# Designing a minibinder against SepF

SepF from Lentzea flaviverrucosa is a bacterial cell division protein, annotated as a division inhibitor. The sequence used here may be a single domain of it.

Target: MRLDDTAKFQPTAYRDLRSLGETYRDGQPVLLDLTDTSDADAKRFVDVSAGLVFHARGSMDKVSSRVFILTPPLKNPKQRDLG

The site combined a helix, running from D39 to H55, with neighbouring strands and loops carrying M60, K62 and F68. A 94-residue minibinder covered it mainly with its N-terminus and helices 4 and 5.

Starting binder: MSLNVDLENLTKEELIEYLEEMKENGEEYEPGGAYSLIDDEMIEYYKNFSREELILVVMALNMYRALDIDYSNKELIEDSRDFILDFVEEYKNQ

The two are predicted to dock like this:
């Protein structure tokens, strides 16, 4: 994954998670920045992120305090038409 | 630091040990942190879960620990524990 392909999100409201989810499902890594987020909102935002990562079979990694990167799964080699 | 991928290679026994270590660390070093979500009764309850379910429990706990949430708020404890169970239930239905 290239870092310059990573979409940065600092959600402030629940609606911001829709765009995050669409970006992630399109195969783009997402940086989730919760450094200025209340404990209650941050908890809710990571709950959504966990579901997203789990359903996609991706990964979630801590980058620093309250900053995470959500990485989509790699393409399944069995489904490739070209080598 | 991976919150979920490294867990896929752990046995059920290793996942339970992980939970016990999280609890012990919280009691000694971070009272009021995410370790507040795990007491002896919760660990006994989780011991009945499958390996796959325990992976989800530990992943969620890793997320909350990484947020460094202040769990002196009892409502937030309940909300977090409820999500862990909902997360496991979602896995069972998928």
């Amino acid at each position: 994954m290239r870092l310059d392909d990573t979409a940065k999100f600092q959600p402030t409201a629940y609606r911001d998670l829709r765009s995050l989810g669409e970006t992630y499902r399109d195969g783009q890594p997402v940086l989730l920045d919760l450094t200025d987020t209340s404990d209650a909102d941050a908890k809710r935002f990571v709950d959504v992120s966990a579901g997203l990562v789990f359903h996609a079979r991706g990964s979630m990694d801590k980058v620093s305090s309250r900053v995470f990167i959500l990485t989509p799964p790699l393409k399944n080699p069995k489904q490739r038409d070209l080598g | 630091m991976s919150l979920n991928v490294d867990l896929e290679n752990l046995t059920k026994e290793e996942l339970i040990e992980y939970l016990e270590e999280m609890k012990e660390n919280g009691e000694e070093y971070e009272p009021g942190g995410a370790y507040s979500l795990i007491d002896d009764e919760m660990i006994e309850y989780y011991k009945n879960f499958s390996r796959e379910e325990l992976i989800l429990v530990v992943m969620a706990l890793n997320m909350y620990r990484a947020l460094d949430i202040d769990y002196s708020n009892k409502e937030l404890i309940e909300d977090s524990r409820d999500f862990i169970l909902d997360f496991v239930e979602e896995y069972k239905n998928q």

Every structure and every effect on binding described here came from computer prediction, not measurement. Each round mutated the parent, meaning the best design so far, and was judged against it.

## Round 1: V5K, E52D and A60V

V5K, E52D and A60V gave a predicted gain. In helix 1, K5 lay against target S59, as valine had. In helix 4, position 52 still lacked a steady contact, while V60 just reached target A50. These small changes did not clearly explain the gain, but the variant became the parent.

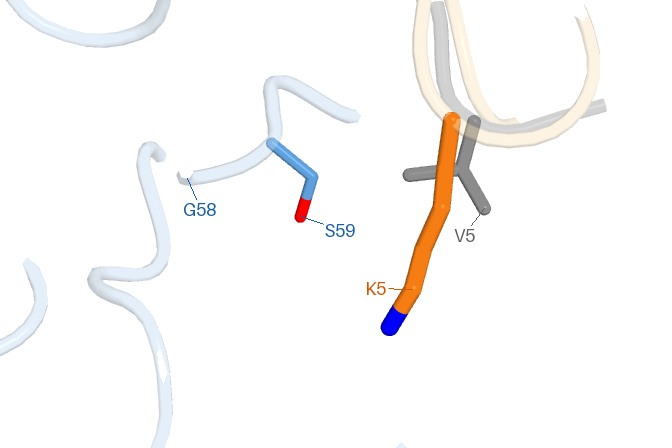
V5K near target G58 and S59, with the old side chain gray, the new one orange and target residues blue. Dashes in these pictures mark polar contacts in a single prediction; the text goes by what most predictions agree on, which may be fewer bonds.

## Round 2: L3F and A66E

With L3F and A66E, the modelled interaction got weaker. In the N-terminal loop, F3 kept leucine's contacts with target M60 and F68 and added D61 and K62. In helix 4, E66 traded a backbone hydrogen bond to target K62 for a salt bridge. The contacts offered no clear reason for the loss, and the parent stayed.

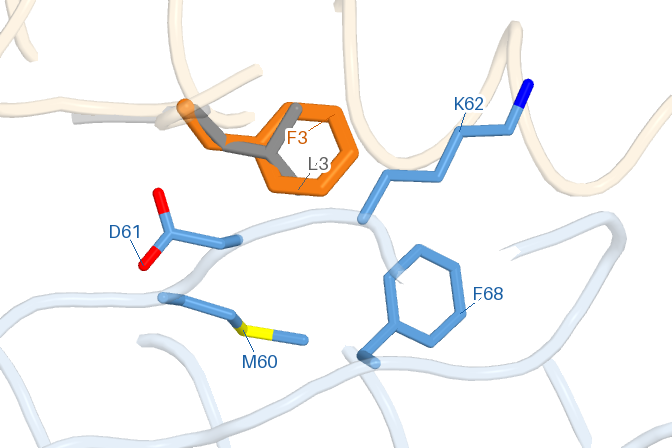
L3F with target M60, D61, K62 and F68.

## Round 3: A66E and L76E

A66E and L76E left predicted binding about unchanged. E66 again paired with target K62, and in helix 5, E76 replaced leucine's packing on target K43 with a salt bridge. Lost hydrogen bonds from the backbones of binder M1, D70 and D79 may have offset these charge pairs. Neither mutation was kept.

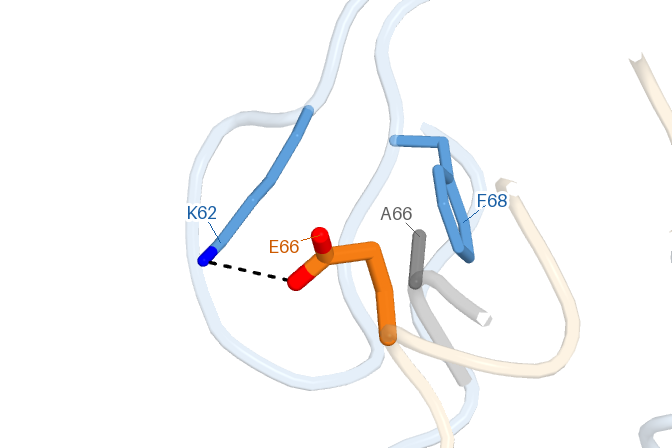
A66E with target K62 and F68.

## Round 4: L3F and L76E

L3F and L76E strengthened the modelled interaction, and both were carried forward. The larger F3 ring spread across target M60, D61, K62 and F68, while E76 offered target K43 a complementary charge. Each had already appeared alongside A66E without a gain, so their value seemed to depend on context.

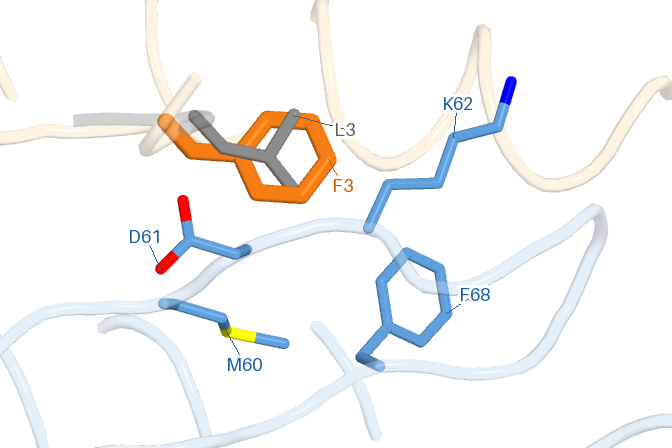
L3F against target M60, D61, K62 and F68.

## Round 5: Y64F and E76K

Y64F and E76K caused a large predicted loss, leaving no reliable binding pose, and were discarded. Y64, in helix 4, had packed on target K43, V46 and D47 and hydrogen-bonded to D47. Phenylalanine lacks its hydroxyl, and K76 may have repelled target K43. Either could have been responsible.

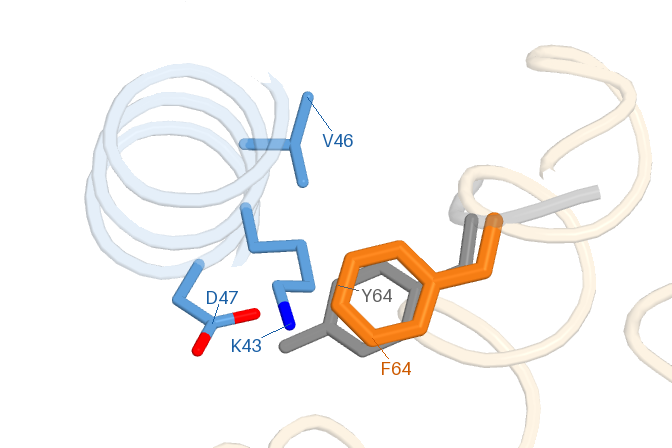
Y64F, laid onto the parent's pose, with target K43, V46 and D47.

## Round 6: L56Y and M63Y

The helix 4 mutations L56Y and M63Y weakened the modelled interaction and were dropped. Y56 still touched target F54. Y63 retained contact with target V46, A50 and M60 and added a hydrogen bond to M60's backbone. However, binder F3 lost its backbone pairing and packing with M60, suggesting that the bulkier Y63 displaced it.

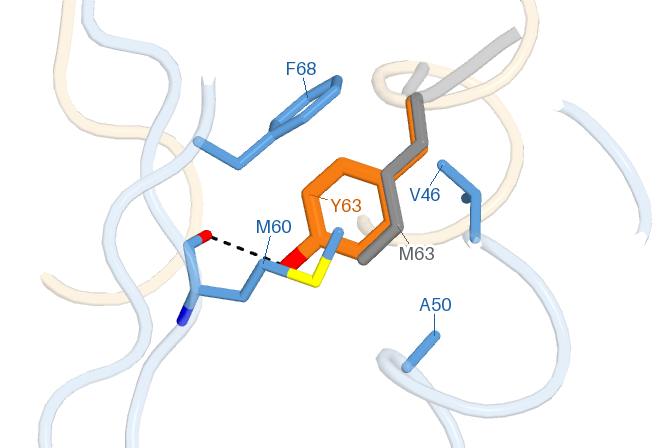
M63Y with target V46, A50, M60 and F68.

## Round 7: Y64Q and Y91V

Y64Q and Y91V brought a predicted loss, so the parent stood. Q64 still hydrogen-bonded to target D47 but no longer packed on it or V46, hinting that a polar group alone could not replace the ring. In helix 5, V91 touched target F54, as tyrosine had.

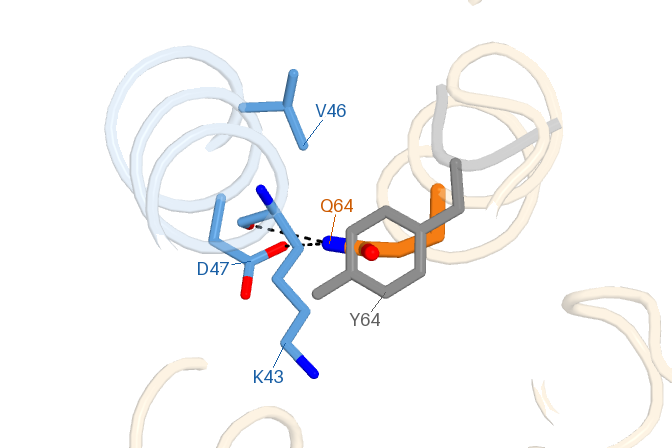
Y64Q with target K43, V46 and D47.

## Round 8: A66E and D79E

A66E and D79E produced a predicted gain and joined the parent. E66 kept alanine's packing on target K62 and F68 and added a salt bridge to K62. In helix 5, E79 preserved the bridge to target K43, perhaps with more comfortable reach. A66E had not been part of a gain before, so it could not be credited alone.

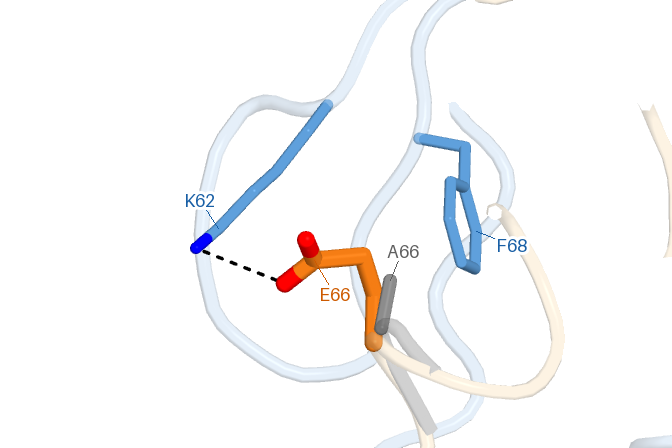
A66E beside target K62 and F68.

## Round 9: D52G and Y64F

After D52G and Y64F, the modelled interaction was much weaker, and neither was kept. F64 still packed on target K43 and V46 but lost all contact with D47, consistent with a role for the hydroxyl. G52 only grazed target F54, against which aspartate had rested, and glycine may also have loosened helix 4.

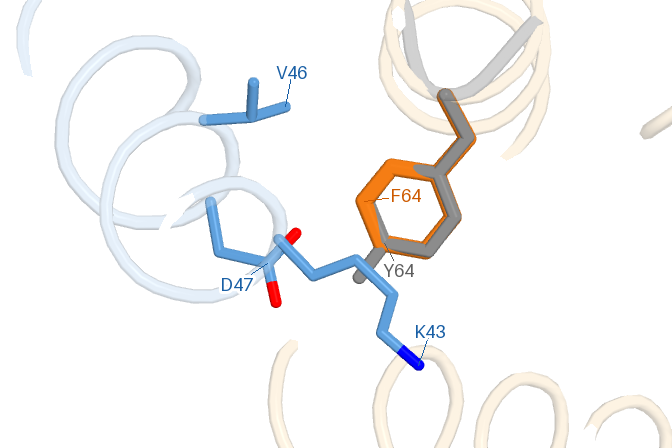
Y64F with target K43, V46 and D47.

## Round 10: F3L, I55G and D68E

F3L, I55G and D68E led to a large predicted loss and were set aside. L3 gave up packing on target D61 and K62, and G55 in helix 4 lost most of isoleucine's contact with target F54. Loop residue E68 swapped a hydrogen bond to target S65 for a salt bridge to K62, which apparently could not compensate.

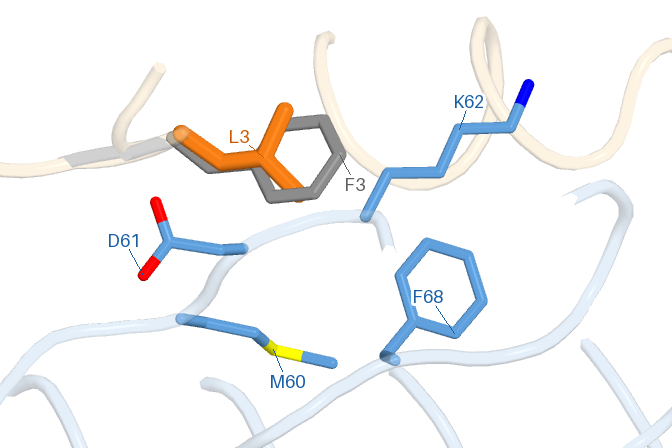
F3L with target M60, D61, K62 and F68.

## Round 11: N4D, V60Y and I69V

With N4D, V60Y and I69V, predicted binding fell sharply, no dependable pose emerged, and the parent remained. N4 had hydrogen-bonded to the backbone of target G58 and M60, and aspartate lacks its amide donor. Tyrosine may have been too bulky where V60 met target D47. Valine also shortened loop residue I69, which had touched target D39 and K43.

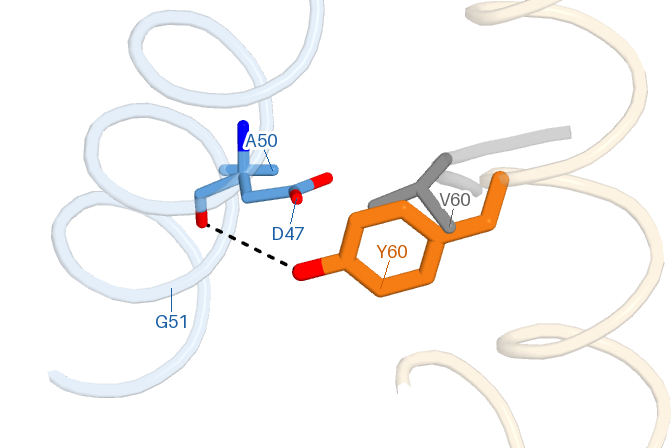
V60Y with target D47, A50 and G51.

## Round 12: F3Y, N4Q and F87I

F3Y, N4Q and F87I greatly weakened the modelled interaction and were rejected. Y3 lost its backbone pairing with target M60, and Q4 lay on target F54 instead of bonding to G58 and M60. Binder K5 also let go, suggesting that the N-terminal segment had slipped. In helix 5, I87 kept contact with target D47 but lost G51.

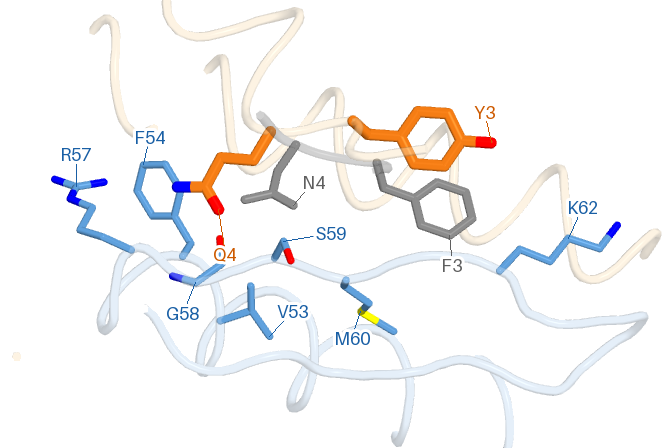
N4Q and F3Y with target V53, F54, R57, G58, S59, M60 and K62.

## Round 13: S2E and Y64S

S2E and Y64S gave a large predicted loss, without a trustworthy pose, and were not retained. S64 was probably too short to reproduce tyrosine's contacts with target K43, V46 and D47. S2 had bonded through its backbone to target D61, whose charge may have repelled a glutamate.

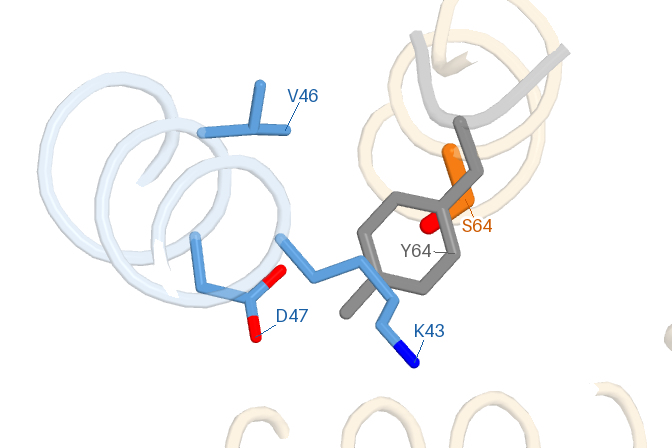
Y64S, laid onto the parent's pose, with target K43, V46 and D47.

## Round 14: Y71F, S80W and F83Y

Y71F, S80W and F83Y made the modelled interaction far weaker, so the parent was kept. In helix 5, W80 replaced a hydrogen bond to target K43 with packing. Y83 gained a hydrogen bond to target D47 but left A40 and R44, possibly reflecting crowding. Loop residue 71 lost its faint contact with target K43.

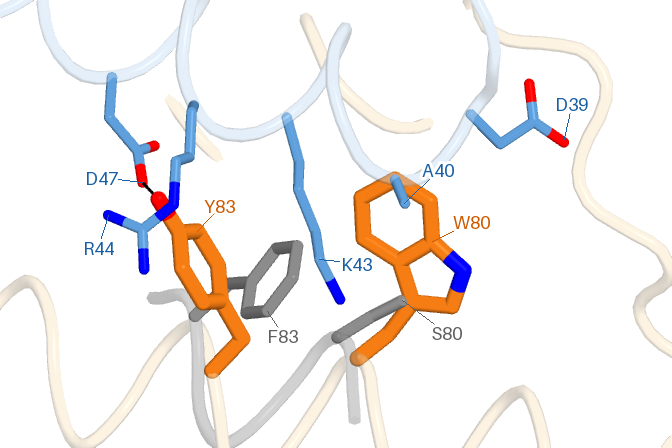
F83Y and S80W with target D39, A40, K43, R44 and D47.

## Round 15: E8V and E76R

E8V and E76R resulted in a large predicted loss and were dropped. R76 lost the salt bridge to target K43, as expected for like charges. V8 in helix 1, previously without a steady contact, brushed target F54, while nearby binder N4 lost its hydrogen bonds to the target backbone.

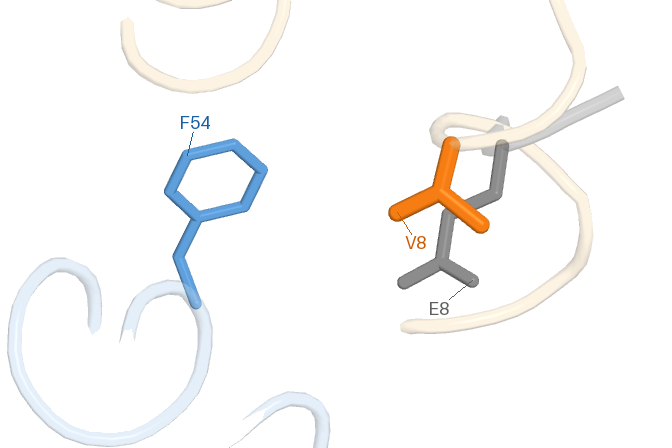
E8V with target F54.

## Round 16: D52V and D68H

D52V and D68H made little difference to predicted binding and were not adopted. V52 packed on target F54 like aspartate, and H68 preserved the hydrogen bond to target S65. Neither contact seemed to need a negative charge.

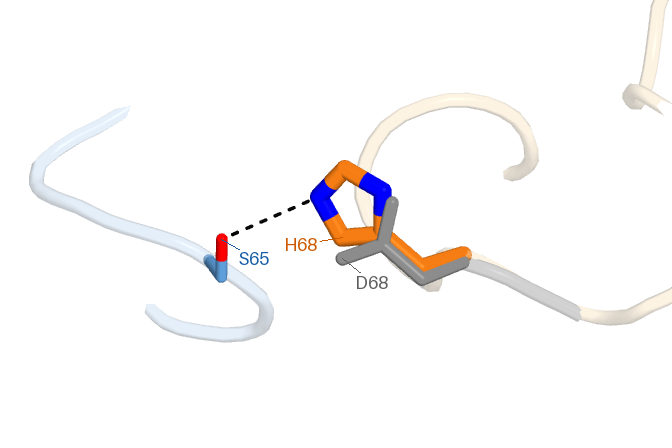
D68H with target S65.

## Round 17: Y64W and I84R

Y64W and I84R brought a large predicted loss, leaving the parent in place. W64 kept tyrosine's contacts, but binder E79 lost its bridge to target K43, and binder M63 and F83 lost packing. The larger ring may have shifted its neighbours, although R84 in helix 5, which lost a faint contact with target D47, could also have contributed.

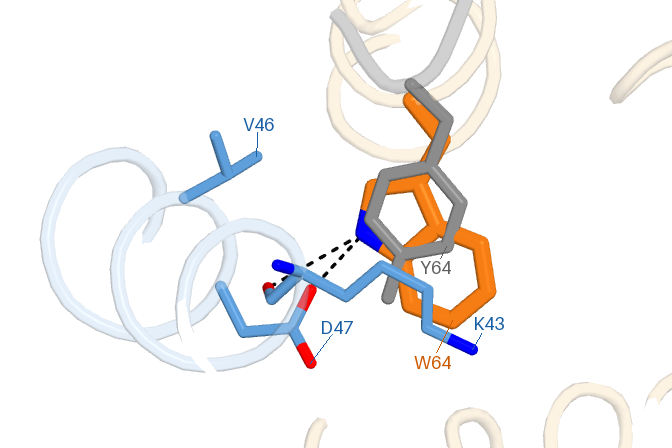
Y64W with target K43, V46 and D47.

## What the predictions favored

The best design came from round 8 and carried L3F, V5K, E52D, A60V, A66E, L76E and D79E. Its modelled interface was confident and far stronger than that of the starting binder.

Final binder: MSFNKDLENLTKEELIEYLEEMKENGEEYEPGGAYSLIDDEMIEYYKNFSRDELILVVMVLNMYRELDIDYSNKEEIEESRDFILDFVEEYKNQ

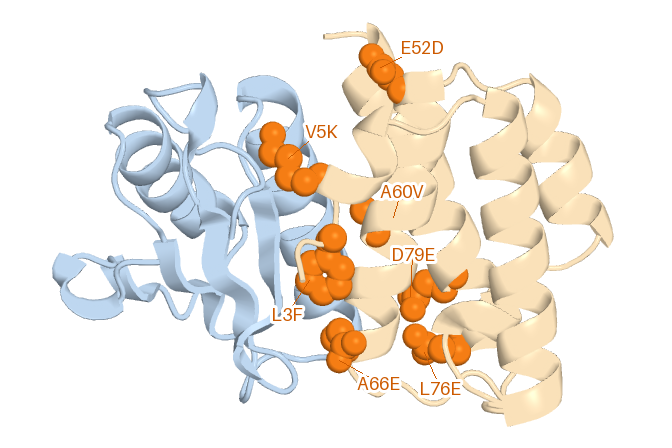
The final complex, with the target pale blue, the binder pale orange and side chains differing from the start as orange spheres.

Because mutations came in groups, these preferences were inferences. At the target strand, the predictions favored phenylalanine at binder position 3 and asparagine at 4, combining packing with hydrogen bonds to the target backbone. Along the target helix, they favored hydrophobic packing from binder I55, M63, L67, F83 and F87. Tyrosine at binder position 64 supplied both a ring and a hydrogen bond to target D47, and every variant replacing it showed a predicted loss.

The favored charges were glutamates at binder positions 76 and 79, facing target K43, and at 66, facing target K62. The predictions argued against a positive charge at binder position 76, glycine at 52 or 55, and bulky aromatics at 60, 63 or 80.